# Substitutions in a nanobody against a DUF1311 domain-containing protein

The target is a DUF1311 domain-containing protein from Dyadobacter, possibly one domain of a longer chain, and the binder is a nanobody.

Target sequence: MKKYLLASLIFLVSLNISFGQVNENSYAKAEKEINSVYQKILQEYATDKEFIKNLRSSQRLWIQFRDAEVKARYPDREPGYYSRVHSMCLANLKTELTNERIKTLRVWLAGIEEGNVCAGSVKRKH

Starting nanobody, the first reference: QVQLQESGGGLVQAGGSLRLSCAASGSIIEVFNVGWYRQAPGKQRELVAHSNLFGDITYADSVKGRFTISRDNAKNTVYLQMNSLKPEDTAVYYCNADNSMFGTPSEEYWGQGTQVTVSS

Computed backbone of the complex, before any changes:
Amino acid sequence: MKKYLLASLIFLVSLNISFGQVNENSYAKAEKEINSVYQKILQEYATDKEFIKNLRSSQRLWIQFRDAEVKARYPDREPGYYSRVHSMCLANLKTELTNERIKTLRVWLAGIEEGNVCAGSVKRKH
Amino acid sequence: QVQLQESGGGLVQAGGSLRLSCAASGSIIEVFNVGWYRQAPGKQRELVAHSNLFGDITYADSVKGRFTISRDNAKNTVYLQMNSLKPEDTAVYYCNADNSMFGTPSEEYWGQGTQVTVSS
Repeated sequence: MKKYLLASLIFLVSLNISFGQVNENSYAKAEKEINSVYQKILQEYATDKEFIKNLRSSQRLWIQFRDAEVKARYPDREPGYYSRVHSMCLANLKTELTNERIKTLRVWLAGIEEGNVCAGSVKRKH
Repeated sequence: QVQLQESGGGLVQAGGSLRLSCAASGSIIEVFNVGWYRQAPGKQRELVAHSNLFGDITYADSVKGRFTISRDNAKNTVYLQMNSLKPEDTAVYYCNADNSMFGTPSEEYWGQGTQVTVSS
């Protein structure tokens, strides 16, 4: 009984540590990717000044939105209110929101099919 | 692959002015965070002026109102206009550029520094 309880506790602690590490690495990867994607768009579209102005404004507002979403989901509480895996929960939410934004931004890198009347500033796909 | 090169440092009397330049070898000045840092002997490197990739500008309290950061995208150059210089502004000034929107940048570049010496 004692041996199996100790082994189960060590196993659970190991899983939580490993799981938290993976989620924080996924968030770090998402941060690096959105930086890279945004930079490539700015470089590729540098001659479209009106688009670049509006993209910068959009991205600034998105950062504020993401931070607000995190605070709405996980508002400040007294110390001890949140569980030990709270940092994992934060990383998961940030990763999800960031990956969704990356998907939206990648449209400018991938382009839109010729003949699409909704392309706007997006380049044509070849 | 991008290189940053500072120039414009030198010896100046207190109350004087200098303009530092940081030229980039690639077209990054328009689209990166850019900043000026300084390090005096025996001290930690400190932020002086910063312009993020959205164009928001921040100054260290010690230089606010005296220093101005600006960009010239056509010349791929960032400037630091330093007015009303004081002896405590004496330091090596470094240019920095990075692509960080959050956390750790995937690209970051430093210049080699330019000495600014302000005499009494």

Every structure and every verdict on binding below comes from computation, not from an experiment.

1. The first variant carries Glu30 to Asn in CDR1 and Asn99 to Thr in CDR3. In the reference, Glu30 forms a salt bridge with the target's Lys49 and a backbone hydrogen bond to its Arg56, while Asn99 makes only light contact with the target's Asn35 and Gln39. Computed binding goes down, so the starting design remains the reference. The model does not place either new side chain reliably, which leaves no new contacts to compare. Asn has no charge to pair with Lys49, and that may be part of the cost.

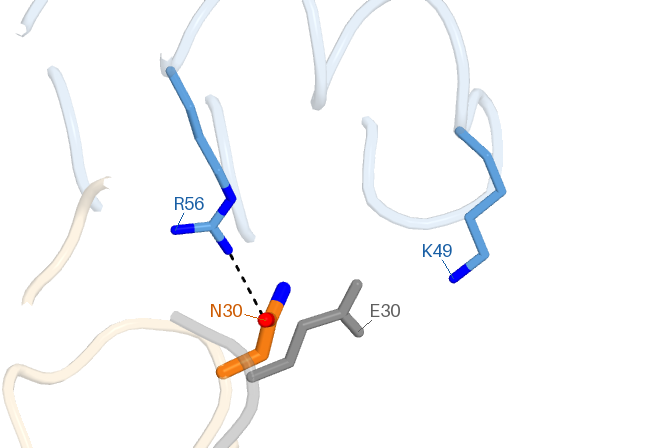
Glu30 to Asn, with the old side chain in gray, the new one in orange and the target's Lys49 and Arg56 in blue. In every panel, a dashed line is a polar contact in that particular model; the discussion ignores those that don't recur across predictions.

2. Here Phe54 in CDR2 becomes Leu and Asn99 in CDR3 becomes Ser. Phe54 lies against the target's Gln59, Arg60 and Ile63 and makes a backbone hydrogen bond to Arg60; Asn99 has the same light contacts as before. The pair is predicted to weaken binding, and neither substitution is kept. Again the new residues have no dependable position in the model. Leu is smaller than Phe and lacks its ring, so it may cover this patch less well, though the change at 99 cannot be excluded as a contributor.

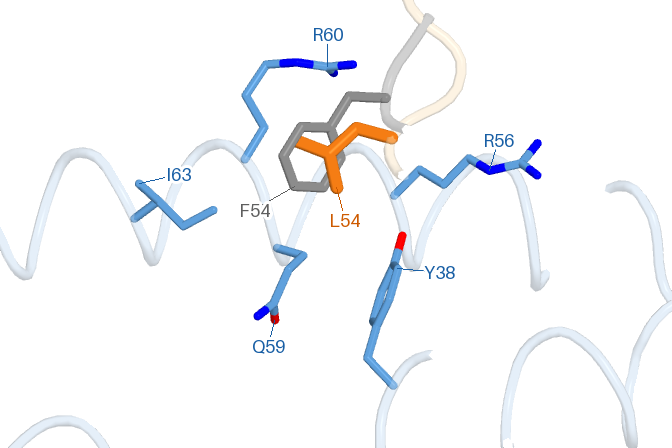
Phe54 to Leu, shown with the target's Tyr38, Arg56, Gln59, Arg60 and Ile63.

3. This variant combines Asp56 to Gln in CDR2 with Phe102 to Tyr in CDR3. Asp56 forms a salt bridge with the target's Arg60. Phe102 sits against the target's Glu31, Ile34, Trp62, Ile63 and Arg66. Predicted affinity falls by a large margin, and the reference stands. The model gives no trustworthy view of either replacement. Gln is neutral and cannot restore the charge pair with Arg60, a likely loss, but the two effects are not separated.

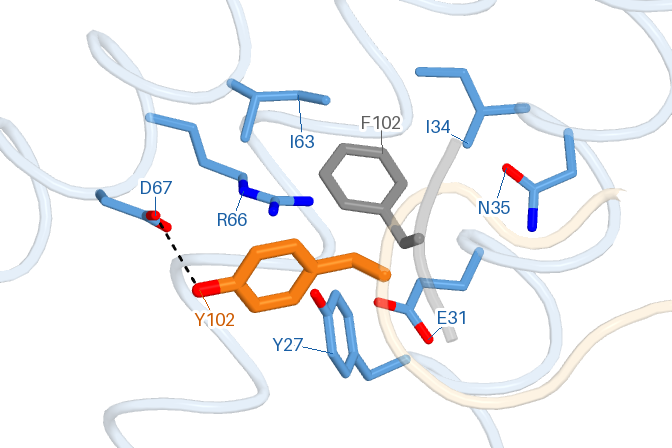
Phe102 to Tyr, shown with the target's Tyr27, Glu31, Ile34, Asn35, Ile63, Arg66 and Asp67.

4. Val31 to Thr in CDR1 is paired with Leu53 to Ala in CDR2. Val31 rests on the target's Leu42; Leu53 rests on its Tyr38 and makes a backbone hydrogen bond to its Arg56. Computed binding is essentially unchanged, so neither substitution is carried forward. Thr31 keeps Leu42 and adds a hydrogen bond to the target's Gln39, whereas Ala53 has no lasting contact. Elsewhere, the binder's Met101 reaches the target's Ile34 and Thr104 hydrogen-bonds to its Glu31, while Phe54 loses Gln59. Gains and losses may simply offset each other.

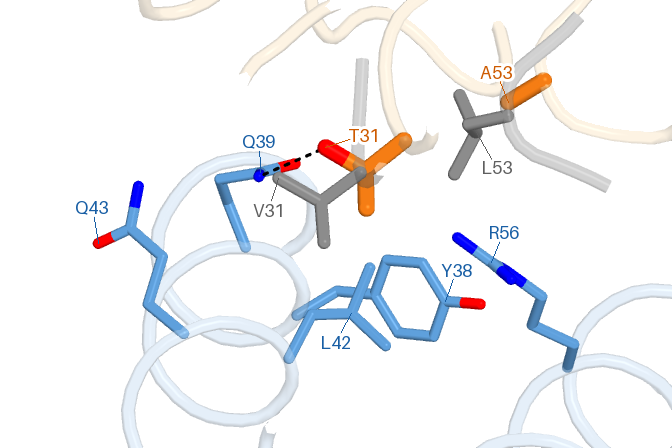
Val31 to Thr and Leu53 to Ala, shown with the target's Tyr38, Gln39, Leu42, Gln43 and Arg56.

5. Val31 to Phe in CDR1 is combined with Ser106 to Asp in CDR3. Val31 touches the target's Leu42, and Ser106 only grazes its Lys32. Computed binding goes up by a large margin, and this variant, with both substitutions, becomes the new reference. Phe31 now covers the target's Leu42, Ala46 and Ile52 and makes a backbone hydrogen bond to Gln39. Asp106 has light contact with Lys32, Asn35 and Ser36. Nearby, Ile28 gains a backbone hydrogen bond to Gln43, Glu30 exchanges its backbone hydrogen bond to Arg56 for a salt bridge with it, and Met101 reaches Ile34. The large nonpolar ring at 31 probably suits its mostly nonpolar neighbors, but Asp106 may also contribute.

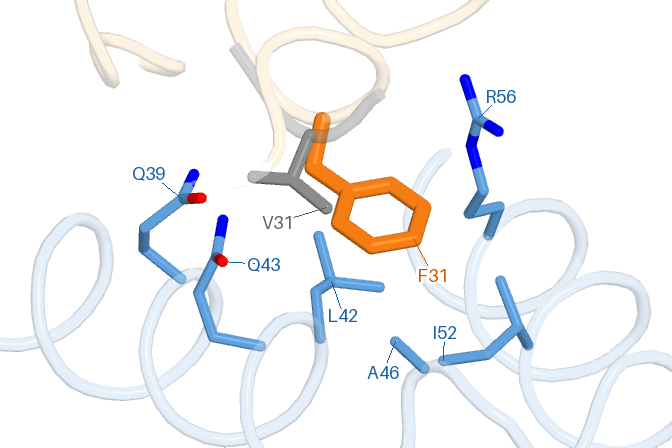
Val31 to Phe, shown with the target's Gln39, Leu42, Gln43, Ala46, Ile52 and Arg56.

6. Phe32 to Ile in CDR1 comes with Leu53 to Tyr in CDR2. In the new reference, Phe32 lies on the target's Gln39 and Leu53 makes a backbone hydrogen bond to its Arg56. Predicted affinity drops sharply, and neither substitution is kept. Tyr53 preserves that hydrogen bond and adds contact with Tyr38, but Ile32 has only a loose hold on Gln39. Met101 gains Asn35, yet Ile28 loses its hydrogen bond to Gln43, Phe31 loses Ala46 and Phe102 loses Ile34. The missing ring at 32 is a plausible cause, though not an isolated one.

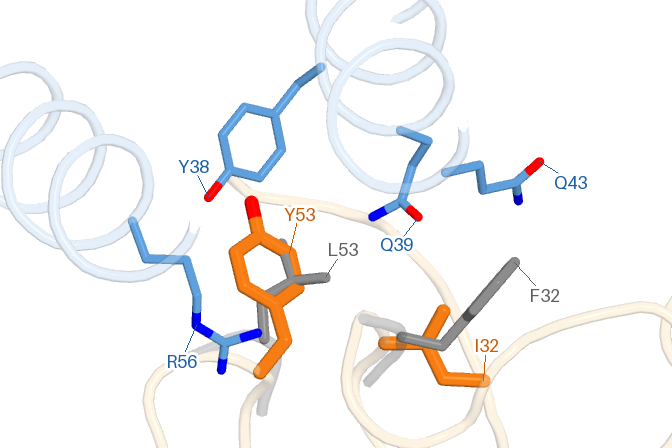
Phe32 to Ile and Leu53 to Tyr, shown with the target's Tyr38, Gln39, Gln43 and Arg56.

7. Phe54 to Tyr in CDR2 is joined by Gly103 to Leu in CDR3. Phe54 covers the target's Gln59, Arg60 and Ile63, and Gly103 makes slight contact with its Glu31. The pair is predicted to weaken binding greatly; the reference does not change. Neither new residue can be located with confidence, so the contacts offer no explanation. Tyr adds a polar hydroxyl and Leu adds bulk where Gly had no side chain, and either could be unwelcome.

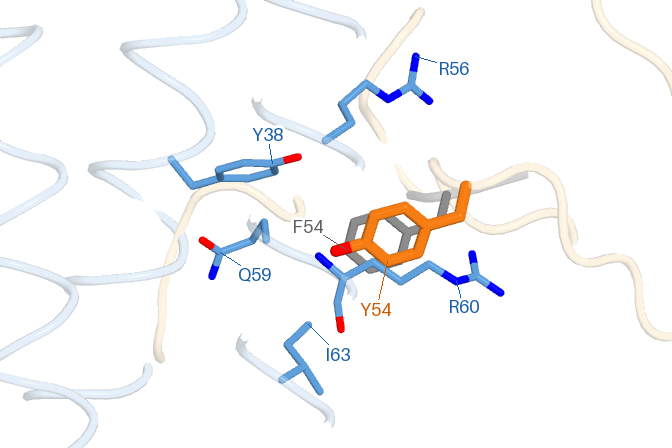
Phe54 to Tyr, with the variant laid onto the earlier design's pose, shown with the target's Tyr38, Arg56, Gln59, Arg60 and Ile63.

8. Both substitutions are in CDR1: Phe31 to Asn and Phe32 to Ile. Phe31 covers the target's Leu42, Ala46 and Ile52 and has a backbone hydrogen bond to Gln39, on which Phe32 also rests. Computed binding goes down, and both Phe residues stay in the reference. Asn31 keeps the backbone hydrogen bond and Leu42 and gains a hydrogen bond to Arg56, but it loses Ala46 and Ile52. Ile32 holds Gln39 only weakly. Ile28 loses its hydrogen bond to Gln43, and Phe102 loses Ile34 and a backbone hydrogen bond to Asn35. Small, polar Asn probably cannot replace the nonpolar surface of Phe31.

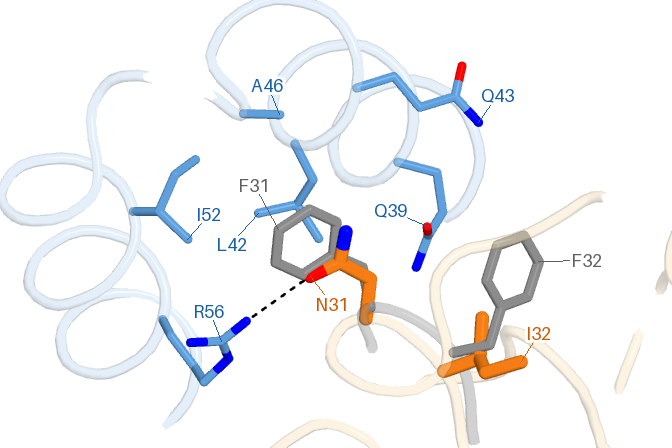
Phe31 to Asn and Phe32 to Ile, shown with the target's Gln39, Leu42, Gln43, Ala46, Ile52 and Arg56.

9. Two CDR3 residues change, Ser100 to His and Asp106 to Asn. Both begin with light contacts: Ser100 with the target's Asn35, Asp106 with its Lys32, Asn35 and Ser36. Predicted affinity falls, and neither substitution is retained. His100 still only brushes Asn35, and Asn106 keeps just a slight contact with Lys32. Met101 gains Asn35, while Ile28 loses its hydrogen bond to Gln43 and Phe32 loses Gln39. Removing a negative charge near Lys32 may matter, although His100 could share the blame.

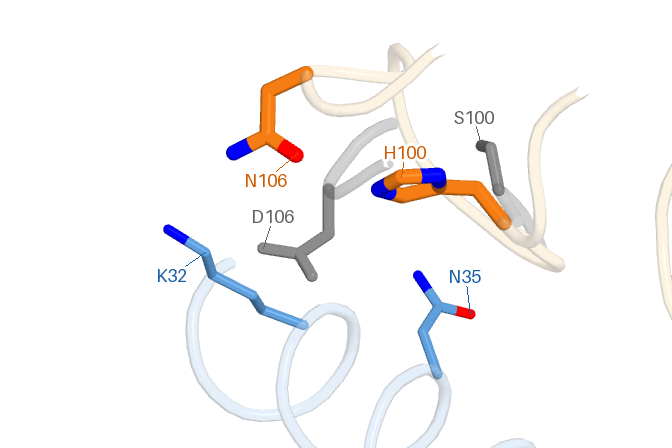
Ser100 to His and Asp106 to Asn, with the old binder laid onto the new pose, shown with the target's Lys32 and Asn35.

10. In CDR1, Ile28 becomes Tyr and Glu30 becomes Asp. Ile28 lies against the target's Gln43 and makes a backbone hydrogen bond to it; Glu30 forms a salt bridge with Arg56. Computed binding goes down steeply, so the reference is untouched. The model gives no secure position for Tyr28 or Asp30. Asp keeps the negative charge on a shorter side chain, which may reach Arg56 less well, but bulkier Tyr28 is an equally open explanation.

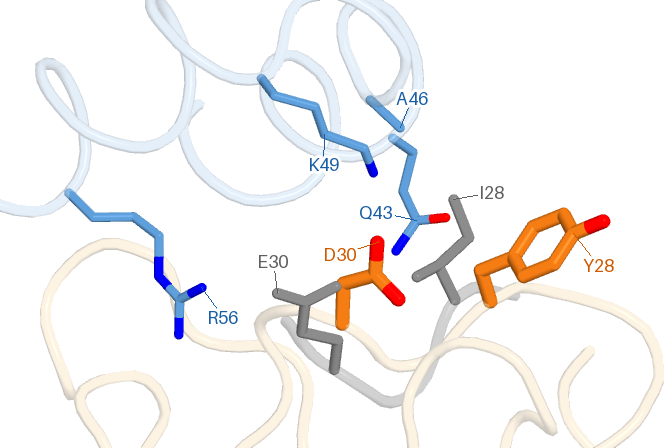
Ile28 to Tyr and Glu30 to Asp, with the variant laid onto the earlier design's pose, shown with the target's Gln43, Ala46, Lys49 and Arg56.

11. Phe31 to Arg in CDR1 is tried with Ser100 to Gly in CDR3. Phe31 covers the target's Leu42, Ala46 and Ile52 and makes a backbone hydrogen bond to Gln39; Ser100 lightly touches Asn35. The variant is predicted to weaken binding and is set aside. Arg31 keeps the backbone hydrogen bond, adds another hydrogen bond to Gln39 and touches Gln39, Leu42 and Gln43, but Ala46 and Ile52 are lost. Gly100 still grazes Asn35. Glu30 pairs with Lys49 instead of Arg56, and the binder's Arg71 comes near Arg56, like charge facing like. Met101 gains Asn35, while Ile28 loses its hydrogen bond to Gln43 and Phe32 loses Gln39. A charged side chain is probably a poor substitute for Phe on this nonpolar patch.

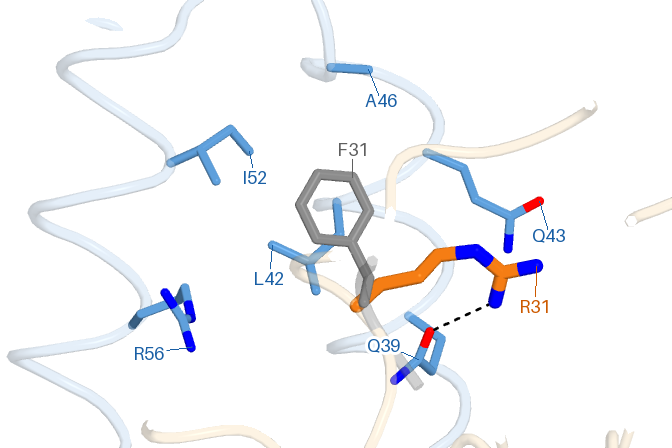
Phe31 to Arg, shown with the target's Gln39, Leu42, Gln43, Ala46, Ile52 and Arg56.

12. Ile28 to Ser in CDR1 accompanies Phe102 to Glu in CDR3. Ile28 touches the target's Gln43 and hydrogen-bonds to it through its backbone. Phe102 covers Glu31, Ile34, Trp62, Ile63 and Arg66 and has a backbone hydrogen bond to Asn35. Predicted affinity falls heavily, and both original residues remain. Ser28 keeps only the hydrogen bond. Glu102 gains a salt bridge with Arg66 but gives up Phe102's contacts with the other residues and lies near Asp67, which has the same charge. Met101 gains Asn35, and Glu30 loses its salt bridge with Arg56. One new charge pair probably does not repay the lost aromatic surface.

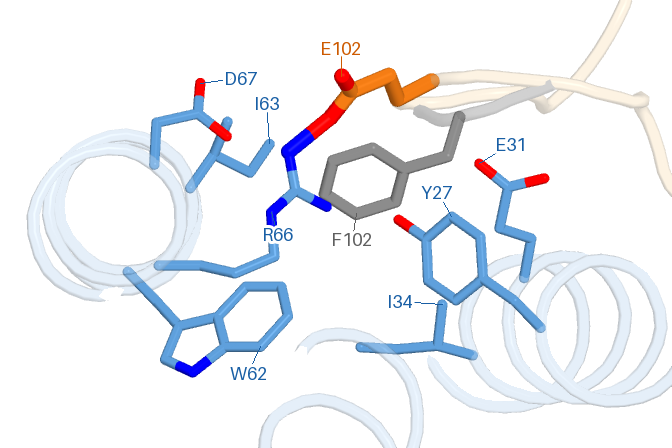
Phe102 to Glu, shown with the target's Tyr27, Glu31, Ile34, Trp62, Ile63, Arg66 and Asp67.

13. Phe102 to Tyr returns, now with Pro105 to Glu, also in CDR3. Phe102 has the contacts just described, and Pro105 lightly touches the target's Asn35. Computed binding goes down, and the reference is kept. Tyr102 still covers Glu31, Trp62, Ile63 and Arg66 and gains a hydrogen bond to Arg66, but it loses Ile34 and the backbone hydrogen bond to Asn35. Glu105 grazes Lys32 instead of Asn35. The added hydroxyl may not pay for what is lost, though Glu105 clouds the comparison.

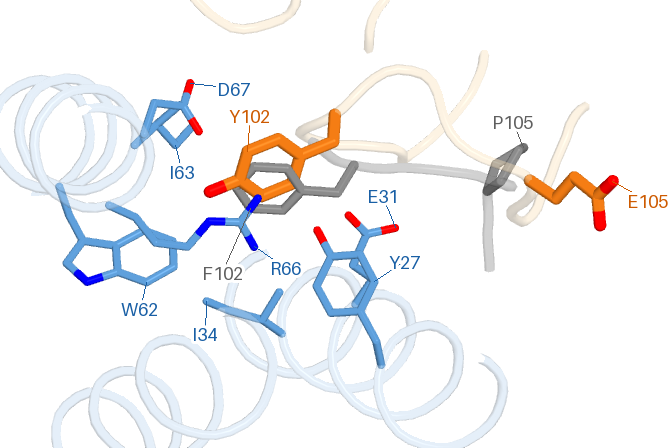
Phe102 to Tyr and Pro105 to Glu, shown with the target's Tyr27, Glu31, Ile34, Trp62, Ile63, Arg66 and Asp67.

14. Neighboring CDR3 residues change: Asn99 to Leu and Ser100 to Gly. In the current reference, Asn99 lies against the target's Asn35 and Gln39, and its side chain hydrogen-bonds to the backbone of Asn35. Ser100 only skims Asn35. The pair is predicted to strengthen binding, and both substitutions enter the new reference. Leu99 keeps both neighbors but not the hydrogen bond, and Gly100 still touches Asn35 lightly. Phe102 loses its backbone hydrogen bond to Asn35. Asp106, however, now forms a salt bridge with Lys32 and a hydrogen bond to Asn35. These firmer Asp106 contacts may explain the gain; which substitution brings them about is unresolved.

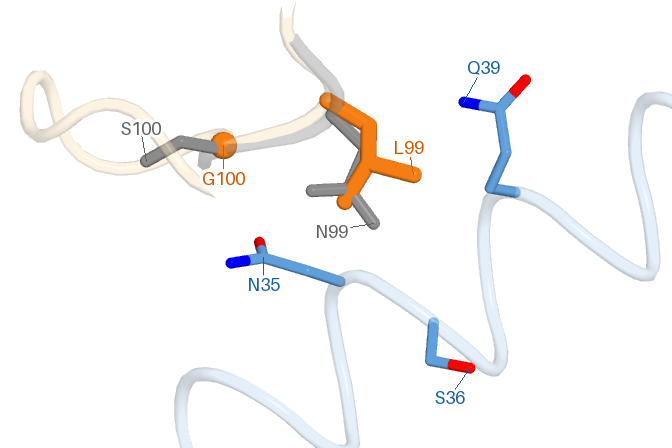
Asn99 to Leu and Ser100 to Gly, shown with the target's Asn35, Ser36 and Gln39.

15. Two Phe residues become Leu, Phe54 in CDR2 and Phe102 in CDR3. Phe54 covers the target's Gln59, Arg60 and Ile63 and makes a backbone hydrogen bond to Arg60; Phe102 covers Glu31, Ile34, Trp62, Ile63 and Arg66. Computed binding goes down by a wide margin, and both rings stay. The model cannot settle where either Leu lies. Leu is nonpolar too, so the loss of size and aromatic character is the likelier problem, at one site or both.

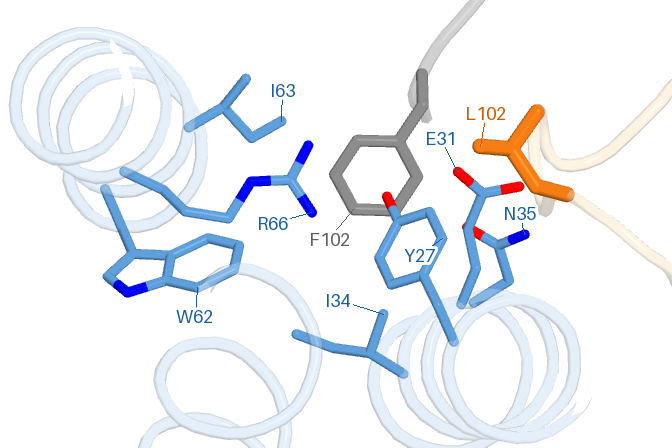
Phe102 to Leu, with the variant laid onto the earlier design's pose, shown with the target's Glu31, Ile34, Trp62, Ile63 and Arg66 among the residues drawn.

16. Within CDR3, Leu99 becomes Asp and Met101 becomes Ile. Leu99 lies against the target's Asn35 and Gln39. Met101 touches Ile34, Tyr38, Gln59 and Ile63 and makes a backbone hydrogen bond to Asn35. Predicted affinity falls by a large amount, so neither substitution is adopted. Asp99 keeps its two neighbors, and Ile101 keeps everything except Ile34. Thr104 gains a backbone hydrogen bond to Asn35, but Asp106 loses its hydrogen bond and close contact there. A second acid beside the same Asn35 may disturb Asp106, though the change at 101 could also matter.

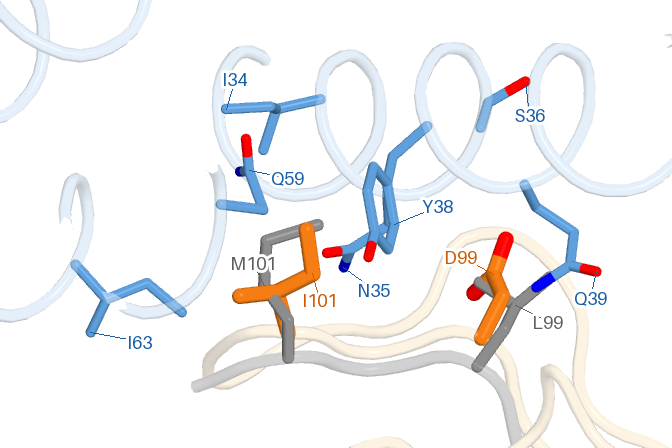
Leu99 to Asp and Met101 to Ile, shown with the target's Ile34, Asn35, Ser36, Tyr38, Gln39, Gln59 and Ile63.

17. Ile28 to Asn in CDR1 is matched with Gly100 to Gln in CDR3. Ile28 touches the target's Gln43 and makes a backbone hydrogen bond to it, while Gly100 grazes Asn35. The variant is predicted to weaken binding severely, and the reference holds. Asn28 has no stable contact with the target, and Gln100 adds nothing beyond light contact with Asn35. Phe31 loses Ala46, Phe32 loses Gln39 and Leu99 loses Asn35. Polar Asn may be a poor replacement for nonpolar Ile, but bulkier Gln100 may also disturb the loop.

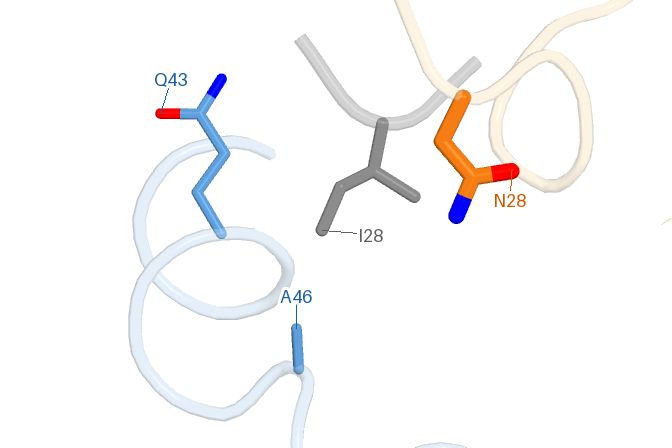
Ile28 to Asn, shown with the target's Gln43 and Ala46.

18. Phe102 to Glu is tested again, this time with Asp106 to Ala, both in CDR3. Phe102 covers the target's Glu31, Ile34, Trp62, Ile63 and Arg66; Asp106 forms a salt bridge with Lys32 and a hydrogen bond to Asn35. Computed binding goes down dramatically, and neither substitution is accepted. Glu102 keeps only Arg66, now through a salt bridge as well, and again lies near like-charged Asp67. Ala106 barely meets Asn35. Met101 gains Asn35, but Ile28 loses Gln43 and Phe32 loses Gln39. Lost aromatic surface at 102 and lost charge at 106 probably both count.

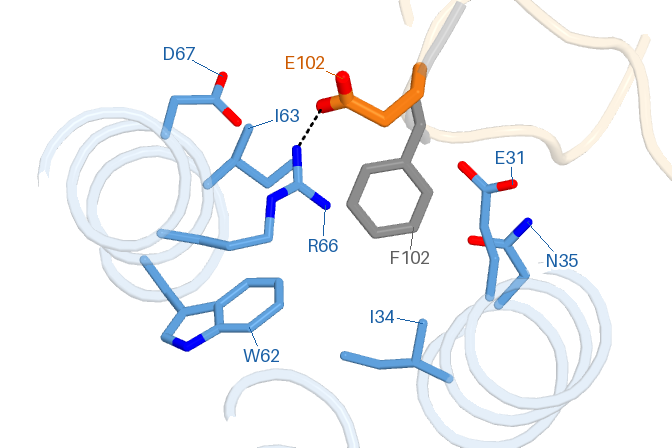
Phe102 to Glu, shown with the target's Glu31, Ile34, Asn35, Trp62, Ile63, Arg66 and Asp67.

The best design overall is therefore the starting nanobody with Val31 to Phe, Ser106 to Asp, Asn99 to Leu and Ser100 to Gly. Its predicted affinity is far above that of the start.

Final nanobody: QVQLQESGGGLVQAGGSLRLSCAASGSIIEFFNVGWYRQAPGKQRELVAHSNLFGDITYADSVKGRFTISRDNAKNTVYLQMNSLKPEDTAVYYCNADLGMFGTPDEEYWGQGTQVTVSS

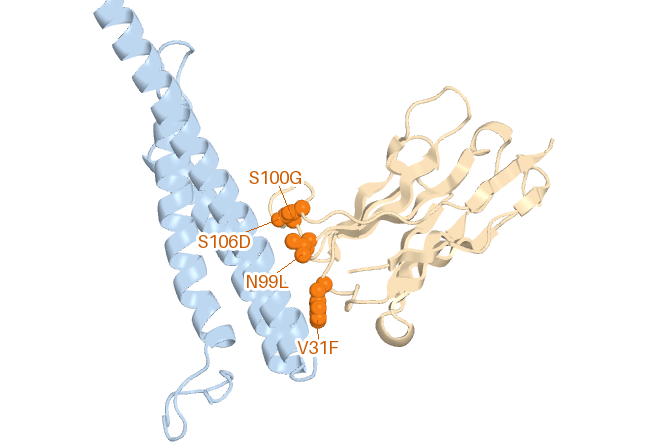
The whole final complex, with the target in pale blue, the binder in pale orange and the side chains that differ from the start as orange spheres.

**What this target wants from a binder**

The predictions favor large aromatic side chains at the center of the interface. Phe102 covers the target's Ile34, Trp62 and Ile63, with Glu31 and Arg66 beside them; Tyr, Leu and Glu all appear in weaker variants. Phe54 covers Gln59, Arg60 and Ile63, and neither Leu nor Tyr replaces it successfully. Phe31 suits Leu42, Ala46 and Ile52 better than Asn or Arg appears to. Phe32, on Gln39, looks worth keeping over Ile. Because every variant changes two residues, these preferences are strong hints rather than isolated effects.

Around that core, the predictions favor acids facing the target's basic residues: Asp106 toward Lys32, Asp56 toward Arg60 and Glu30 toward Arg56. Neutral replacements at all three accompany weaker predicted binding, as does the shorter acid at 30. Ile28 also seems best left alone, since Tyr, Ser and Asn all coincide with large losses. Leu99 and Gly100 improve the prediction together, so their separate value is unknown, as is that of Met101, where only Ile is tried. Position 53 may be more forgiving: Ala there, with Thr31, leaves the prediction unchanged.

What to avoid is polar or charged side chains on the nonpolar patches at 31 and 102, smaller side chains at 54 and 102, and an acid at 99. A new hydrogen bond or salt bridge is not enough by itself: several variants gain one and are still predicted to bind less well.